The target is the teichuronic acid biosynthesis glycosyltransferase TuaG.

Target sequence: MSINEALVSIVMPAYNCEKYVVEAINSILAQTYRNWELLVLDDGSKDNTLRIIEDFSQNDSRIKALPNGKNMGVSATRNRGIELASGEWIAFLDSDDMWEPEKLEKQFEIVDKEAAEFLFTGSSYINEEGEPYKGIFKVPEKITYKKLRNQNVISCSSVLVKRKYFEHIKMEKDKMHEDYAVWLRILKIGVTAFGVNEPLLIYRISRNSKSGNKIKTIKMTYKVFRFVGINPIGSAYFMMRHVIASVGKYKRIFE

Starting minibinder sequence: MTAEEIVRESVSVFLEDAEREGLSREEVEEAFRLNLRFLREVADEIGPEFPEAFRREAEEFES

This is the structural model for those sequences.
């Protein structure tokens, strides 16, 4: 196993997540890769989230409790985390998700093998009670801009990426999937993203997500294509393909 | 290329994607309905001829 000395800044937005944030932080504490800092940015929580985060920070100097003071939204919160990051690498983990213990270690094996600078993983899924779904989300070993346009295979909570890519690329506040837009912009400059095809991200599916308004969600993805410079007809074309891919993904998760 | 030609080519690729994903006929029909609703929502940007051409292609599939 190569000695890993690069610092990873893990950005965790947190908002009213007292029910889940302990598990999320514990999954980072359990990482076999040890050289990380965790920036937990409380986005104006009204429950015990901030108190819980502060308790963790008191017990491990790698964990930083960073209140926003008011609710700013997930994109602005992630941008603030990136700006405060000290690490050569940025990783993201939402406060209701978890990582398997070897997630970072296995991604750095690919960094060593391929000189990779942008990485992601597959996912398993749990419900709000923590009960697993049978399906997993498999990912390709490599993906480029053109293929990512057809389906967003990059879950934000699985990402490990060089901080340098955020010097000129920010999460936008538009009503779109801001993370997907960032991935497309990074890959568009010629970067290849590398996947670990193992379910190293444990993704929690919420019953209160945007279910029941599928058209709004579809339009958010269409806006991503428009934002990255694809004309309206091309954006509609890619969105139609995205609908098919999404149906297939959820079929496999819930079968 | 006309809107009809563009849509026909797009539906051909869409059906290839559906086969690759292993979708049933019912799942493909649901995907057609979602895509038609979406295209109507953005008709002011893409042109009204595109949702209408797509509707006709979807009807040919369902027949």
């Amino acid at each position: 196993m190569s000695i890993n000395e690069a610092l990873v800044s893990i950005v965790m937005p947190a908002y009213n997540c007292e029910k889940y944030v302990v598990e999320a932080i514990n999954s980072i504490l359990a990482q076999t890769y040890r050289n990380w800092e965790l920036l937990v940015l409380d986005d104006g929580s009204k429950d015990n989230t901030l108190r819980i985060i502060e308790d963790f920070s008191q017990n491990d100097s790698r964990i930083k409790a960073l209140p926003n003071g008011k609710n700013m939204g997930v994109s602005a919160t992630r941008n603030r985390g990136i700006e405060l990051a000290s690490g050569e690498w940025i990783a993201f983990l939402d406060s209701d998700d978890m990582w398997e213990p070897e997630k970072l270690e296995k991604q750095f094996e690919i960094v060593d093998k391929e000189a990779a600078e942008f990485l992601f993983t597959g996912s398993s899924y749990i419900n709000e009670e923590g009960e697993p779904y049978k399906g997993i989300f498999k990912v390709p070993e490599k993906i480029t801009y053109k293929k990512l346009r057809n389906q967003n295979v990059i879950s934000c909570s699985s990402v490990l990426v060089k901080r340098k890519y955020f010097e000129h690329i920010k999460m936008e506040k538009d009503k779109m999937h801001e993370d997907y837009a960032v991935w497309l912009r990074i890959l568009k400059i010629g970067v290849t993203a590398f996947g670990v095809n193992e379910p190293l991200l444990i993704y929690r599916i919420s019953r209160n997500s945007k279910s029941g308004n599928k058209i709004k969600t579809i339009k958010m993805t269409y806006k991503v294509f428009r934002f990255v410079g694809i004309n309206p007809i091309g954006s509609a074309y890619f969105m139609m393909r995205h609908v098919i891919a999404s149906v297939g993904k959820y079929k496999r998760i819930f079968e | 290329m006309t809107a009809e030609e563009i849509v026909r080519e797009s539906v051909s690729v869409f059906l290839e994607d559906a086969e690759r994903e292993g979708l049933s006929r019912e799942e493909v029909e649901e995907a057609f309905r979602l895509n038609l609703r979406f295209l109507r929502e953005v008709a002011d940007e893409i042109g009204p001829e595109f949702p209408e051409a797509f509707r006709r292609e979807a009807e040919e599939f369902e027949s």

Nothing here comes from a binding experiment: every structure and every outcome is a computed prediction.

## I6K, E30A and E45V

The first variant combines I6K, E30A and E45V in the binder, and the predicted loss is large. In the starting design, our initial reference, I6 and E30 only graze the target's I233 and K214. E45 does much more, hydrogen bonding to the target's Y222, resting against Y222 and P232, and forming a salt bridge with R226. Valine cannot make those polar interactions, but the variant has no reliable binding pose, and the loss cannot be assigned to any one substitution.

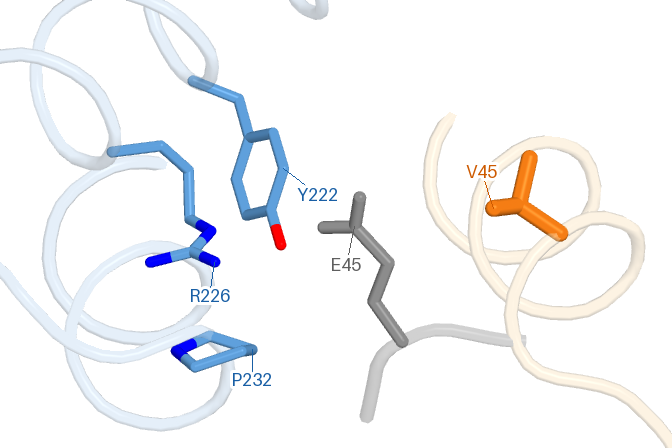
E45V near the target's Y222, R226 and P232, with the variant laid onto the reference pose, the old side chain in gray, the new one in orange and target residues in blue. Throughout, dashed lines are the polar contacts of just the one model drawn; the description keeps to bonds found in a majority of the models.

## A31M, L34Y and V42F

Three substitutions in the binder's second helix, A31M, L34Y and V42F, together underperform badly in silico. The binder shifts on the target. Position 31 trades light contact with the target's V243 and I244 for a brush with A236, position 34 leaves K214 and V243 without finding a stable partner, and position 42 moves from Y222 to I244. The binder's D17, A18 and L23 all lose I244. Each new side chain is larger, so the combined bulk may not fit the original arrangement.

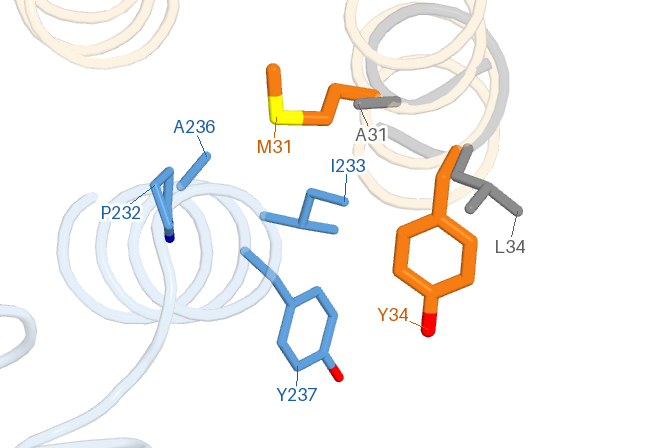
L34Y and A31M with the target's P232, I233, A236 and Y237, the old binder laid onto the new pose.

## D17S, F38D and E45D

Making D17S, F38D and E45D at once is predicted to be very harmful, and leaves no trustworthy pose. In the reference, the binder's D17 pairs with the target's R241 and touches I244, while F38 lies among the target's I218, Y222, A236 and M239. Putting a charge into that hydrophobic patch is a plausible cause of the loss. However, serine also gives up the charge at 17, and aspartate shortens the reach of position 45 toward the target's Y222 and R226.

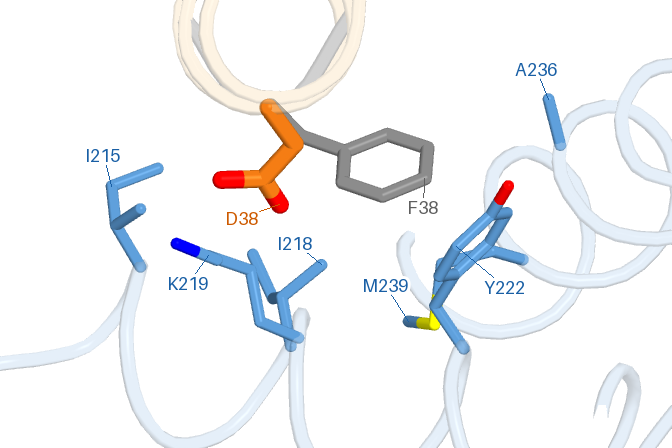
F38D among the target's I215, I218, K219, Y222, A236 and M239, with the variant laid onto the reference pose.

## N35I

N35I, in the second helix, outperforms the reference in silico. The asparagine sits against the target's M240 and V243 and hydrogen bonds to the M240 backbone. Isoleucine gives up that bond but keeps both neighbors, and a nonpolar side chain probably suits them better than an amide does. Nearby, the binder's L34 picks up the target's I215, while E41 loses its packing against I215 and K219. This variant becomes the reference.

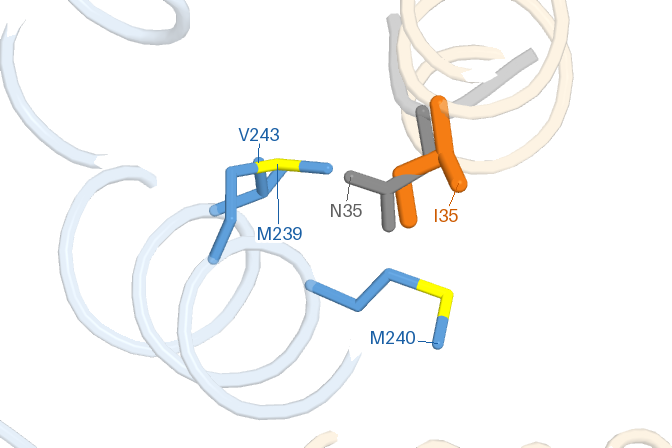
N35I beside the target's M239, M240 and V243.

## I46V

Trimming the binder's I46 with I46V gives a predicted loss. Isoleucine reaches both P232 and I233 on the target, whereas valine, one carbon smaller, reaches only P232. The missing hydrophobic contact is the likely cost, and the reference keeps I46.

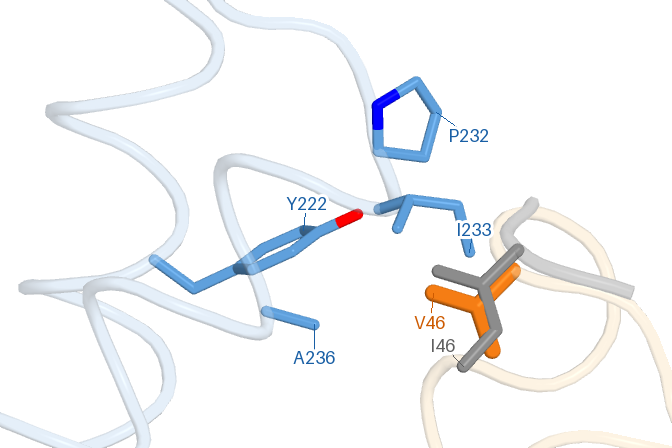
I46V with the target's Y222, P232, I233 and A236.

## I6E

I6E, in the first helix, is predicted to be harmless. Isoleucine and glutamate both just skim the target's I233, so this position seems peripheral enough to accept a charge. With no gain, the substitution is not carried forward.

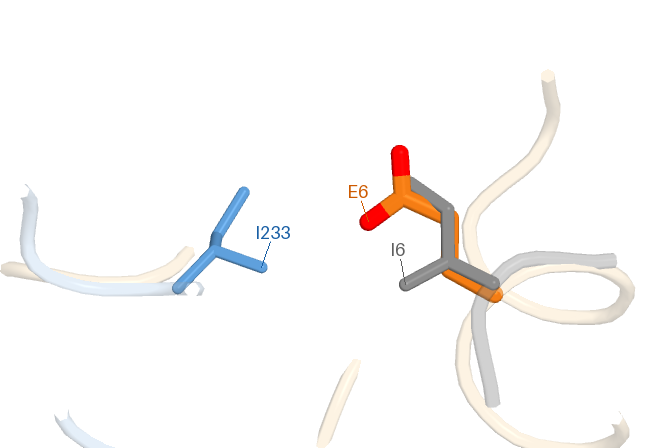
I6E near the target's I233.

## S10H, F14V and V42I

The combination of S10H, F14V and V42I produces a large predicted loss. Position 10 moves from the target's Y237 to M240, V14 adds M240 to the I244 contact that phenylalanine had, and I42 stays against Y222. A few contacts appear elsewhere, but the binder's E45 loses its hydrogen bond to Y222, its salt bridge with R226 and its contact with P232. Changes in the first helix may be unsettling the far end of the second, though this variant cannot identify the cause.

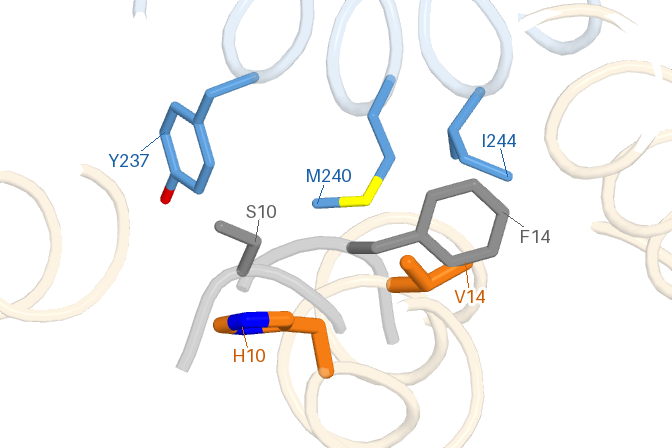
F14V and S10H with the target's Y237, M240 and I244.

## A18L

On its own, A18L is predicted to be very harmful. The small alanine in the binder's first helix lies against the target's I244, and with leucine there is no dependable pose. More hydrophobic surface might seem attractive next to an isoleucine, but there is probably too little room for it.

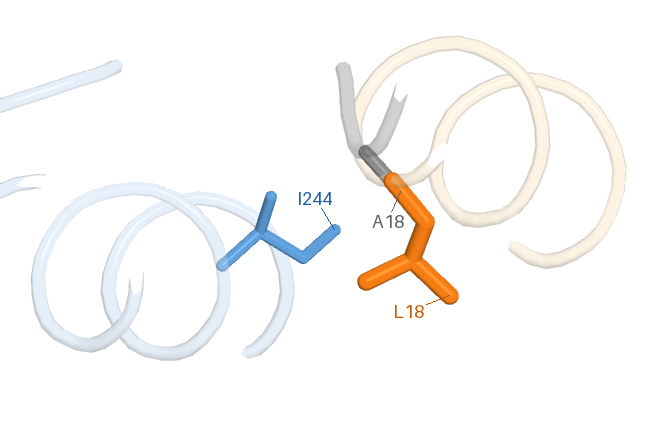
A18L next to the target's I244.

## I6E, F14V and I46V

A variant carrying I6E, F14V and I46V underperforms by a wide margin in silico. V14 again touches the target's M240 and I244, but neither E6 nor V46 holds a consistent contact. The binder's E45 loses R226 and P232, and L34 loses I218, although F54 gains I233. I46V was already unfavorable alone and may contribute here, but the larger loss belongs to the combination.

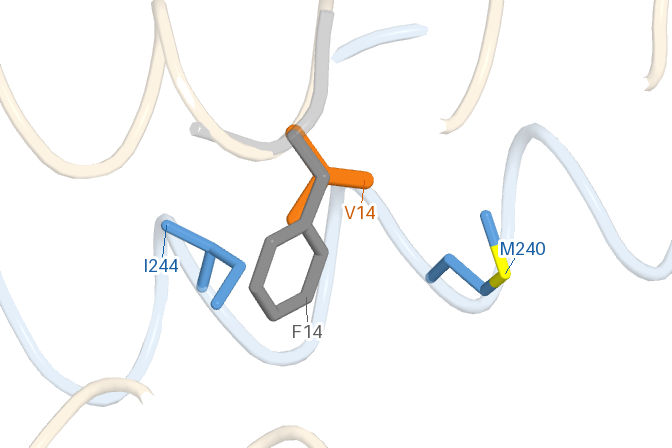
F14V with the target's M240 and I244.

## F14I

The single substitution F14I makes no real difference to the prediction. Phenylalanine contacts the target's I244, while isoleucine contacts M240 and R241 instead. Position 14 apparently does not need an aromatic ring. The reference is still the N35I design.

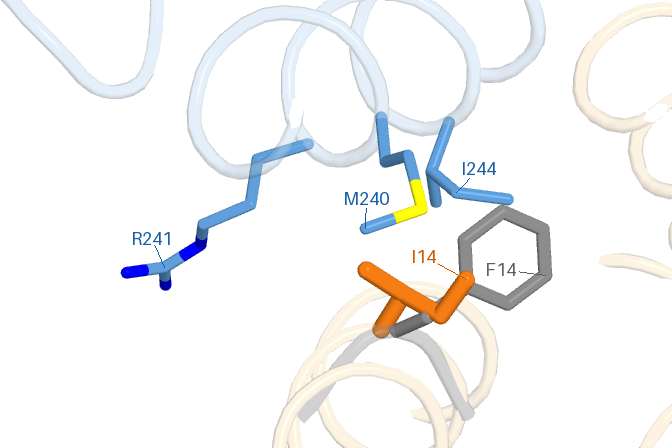
F14I with the target's M240, R241 and I244.

## F14V, E21F and V42I

Together, F14V, E21F and V42I are predicted to be helpful. Position 21 gives up a salt bridge with the target's R252 and lays a ring over A245 and G248, small residues that can leave a helix surface open to a flat side chain. V14 touches the target's M240 and I244, I42 keeps Y222, and the binder's V13 gains Y237.

F14V and V42I also appeared in the unsuccessful variant with S10H. The comparison suggests that adding F21, avoiding H10, or both make the difference, without isolating either. All three substitutions join N35I in the new reference.

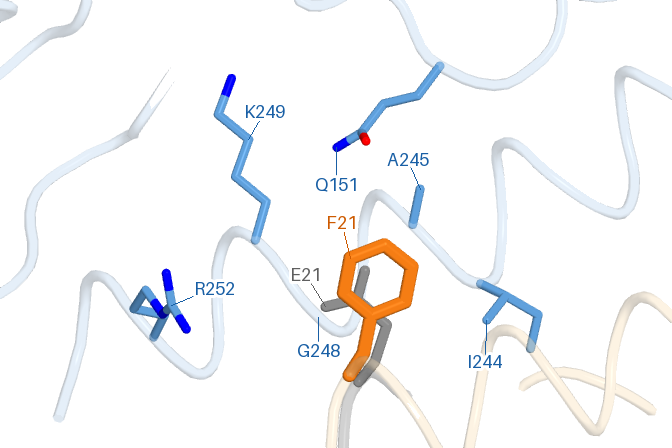
E21F with the target's Q151, I244, A245, G248, K249 and R252.

## A18Y

A18Y brings a large predicted loss. In this reference A18 only brushes the target's I244, and tyrosine does no more. Farther away, the binder's E45 loses its packing against the target's Y222 and its salt bridge with R226. The local contacts do not explain the result, but taken with A18L it suggests that bulk at 18 disturbs how the binder sits.

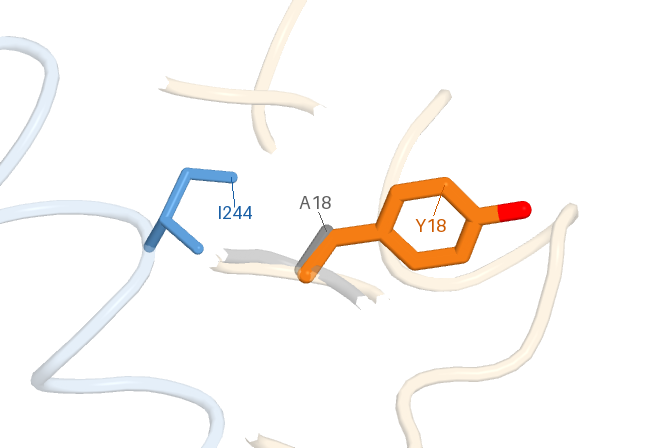
A18Y next to the target's I244.

## V13K, F21L and F38Q

With V13K, F21L and F38Q, the design underperforms in silico. K13 keeps the target's Y237 and R241, though it brings a positive charge near that arginine. L21 retains G248 but swaps A245 for I244. Q38 stays against I218, K219 and M239 and adds a hydrogen bond to the K219 backbone, yet loses Y222. Either missing aromatic ring could matter, as could the new charge, and none of these substitutions is kept.

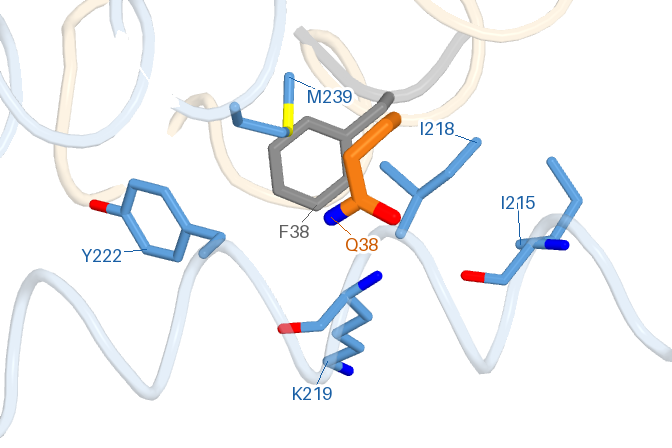
F38Q among the target's I215, I218, K219, Y222 and M239.

## E45Q

Removing a charge with E45Q is predicted to be harmless. Glutamine keeps the hydrogen bond to the target's Y222 and the contact with P232, while giving up the R226 salt bridge and the packing against Y222. That salt bridge disappeared in several poor variants, but this result suggests its loss was a symptom rather than their main problem. The reference retains E45.

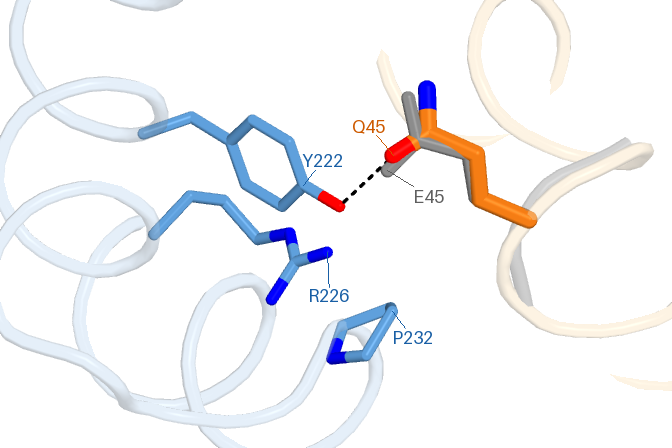
E45Q with the target's Y222, R226 and P232.

## A31E

A31E yields neither a predicted gain nor a loss. Alanine makes only faint contact with the target's V243 and I244, whereas glutamate lies against both, reaches V247 and forms a salt bridge with K214. The cost of drawing a charged group out of water beside hydrophobic residues may offset the added contacts. A31 stays.

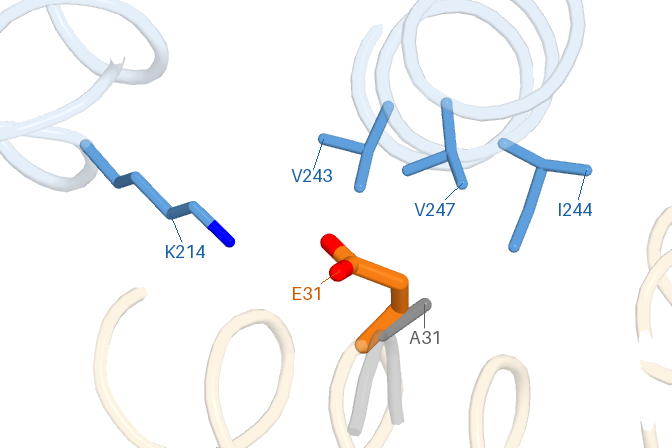
A31E with the target's K214, V243, I244 and V247.

## F50L

In the binder's third helix, F50L performs on a par with the reference in silico. Leucine contacts the target's I233 just as phenylalanine does, so either hydrophobic side chain seems sufficient. The substitution is not adopted.

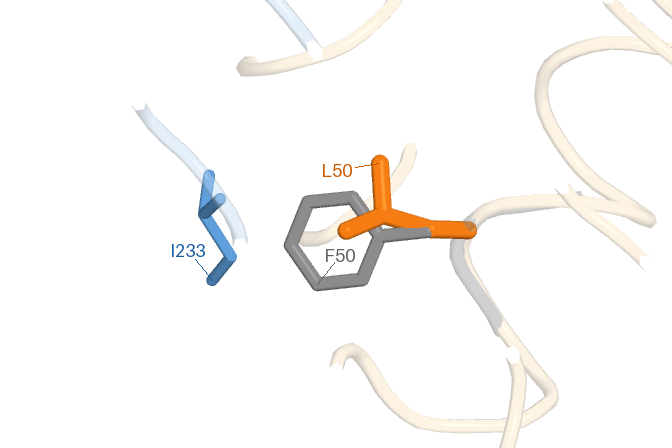
F50L beside the target's I233.

## S10I

S10I leaves the predicted outcome essentially unchanged. Isoleucine keeps the serine's contact with the target's Y237 and extends to M240, which the binder's L39 now touches too. Position 10 can therefore hold something larger than serine, although the extra contacts bring no evident benefit. The reference keeps S10.

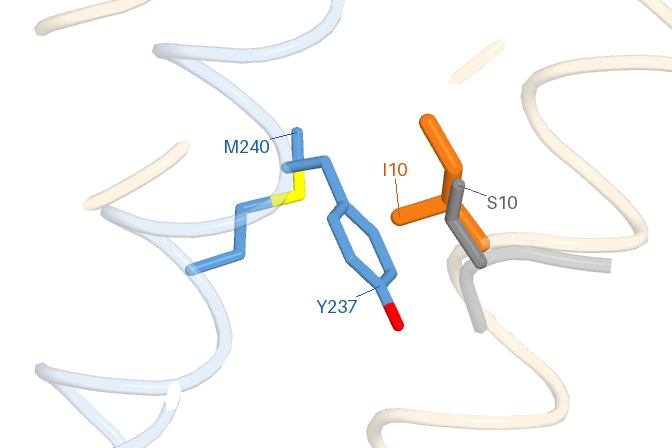
S10I with the target's Y237 and M240.

## V14T

V14T is predicted to be harmless. Threonine has nearly the shape of valine, and it keeps the target's M240 and I244 while adding R241. The binder's L23 loses its contact with I244. A hydroxyl seems acceptable here, but offers no reason to replace V14.

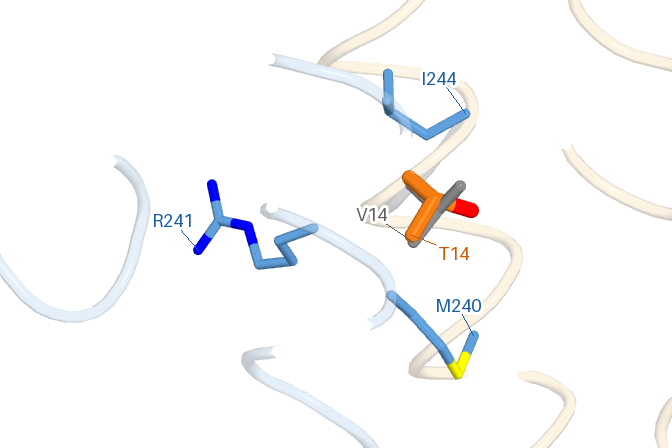
V14T with the target's M240, R241 and I244.

## The resulting design

The best design overall carries F14V, E21F, N35I and V42I. It outperforms the starting design in silico, and its interface is predicted with confidence.

Final sequence: MTAEEIVRESVSVVLEDAERFGLSREEVEEAFRLILRFLREIADEIGPEFPEAFRREAEEFES

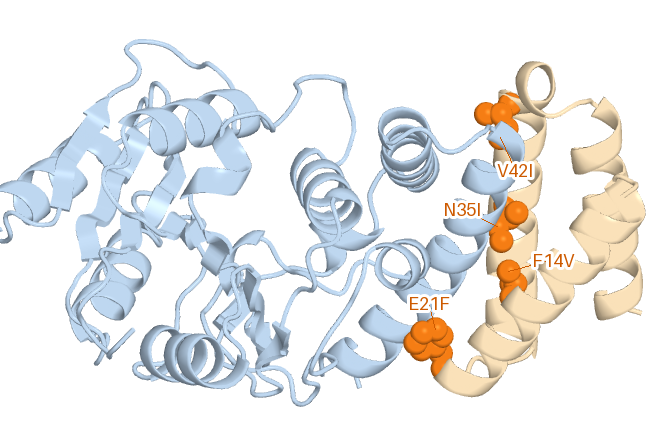
The whole final complex, with the target in pale blue, the binder in pale orange and the side chains that differ from the start as orange spheres.

## What TuaG wants from a binder

The predictions favor a hydrophobic center laid across the target's helices. Isoleucine at binder position 35, against the target's M240 and V243, is the only substitution that helps on its own. Position 46 does better with isoleucine, which reaches the target's P232 and I233, than with valine. F38 against the target's I218, Y222 and M239 looks worth keeping, though its polar replacements came only in combinations. F21 over the target's A245 and G248, and I42 against Y222, are supported as part of a group with V14.

Around that center, the modelled interface pairs the binder's D17, E27 and E30 with the target's R241, K251 and K214. Position 45 accepts glutamate or glutamine, both long enough to hydrogen bond to the target's Y222. There is latitude at binder positions 6, 10, 14, 31 and 50, where the tolerated substitutions bring no predicted gain, even when they add contacts.

The predictions argue against a bulky side chain at 18, shortening I46, and enlarging 31, 34 and 42 all at once. They favor keeping A18 small and the central contacts nonpolar, with side chains that fill the available space without displacing the binder.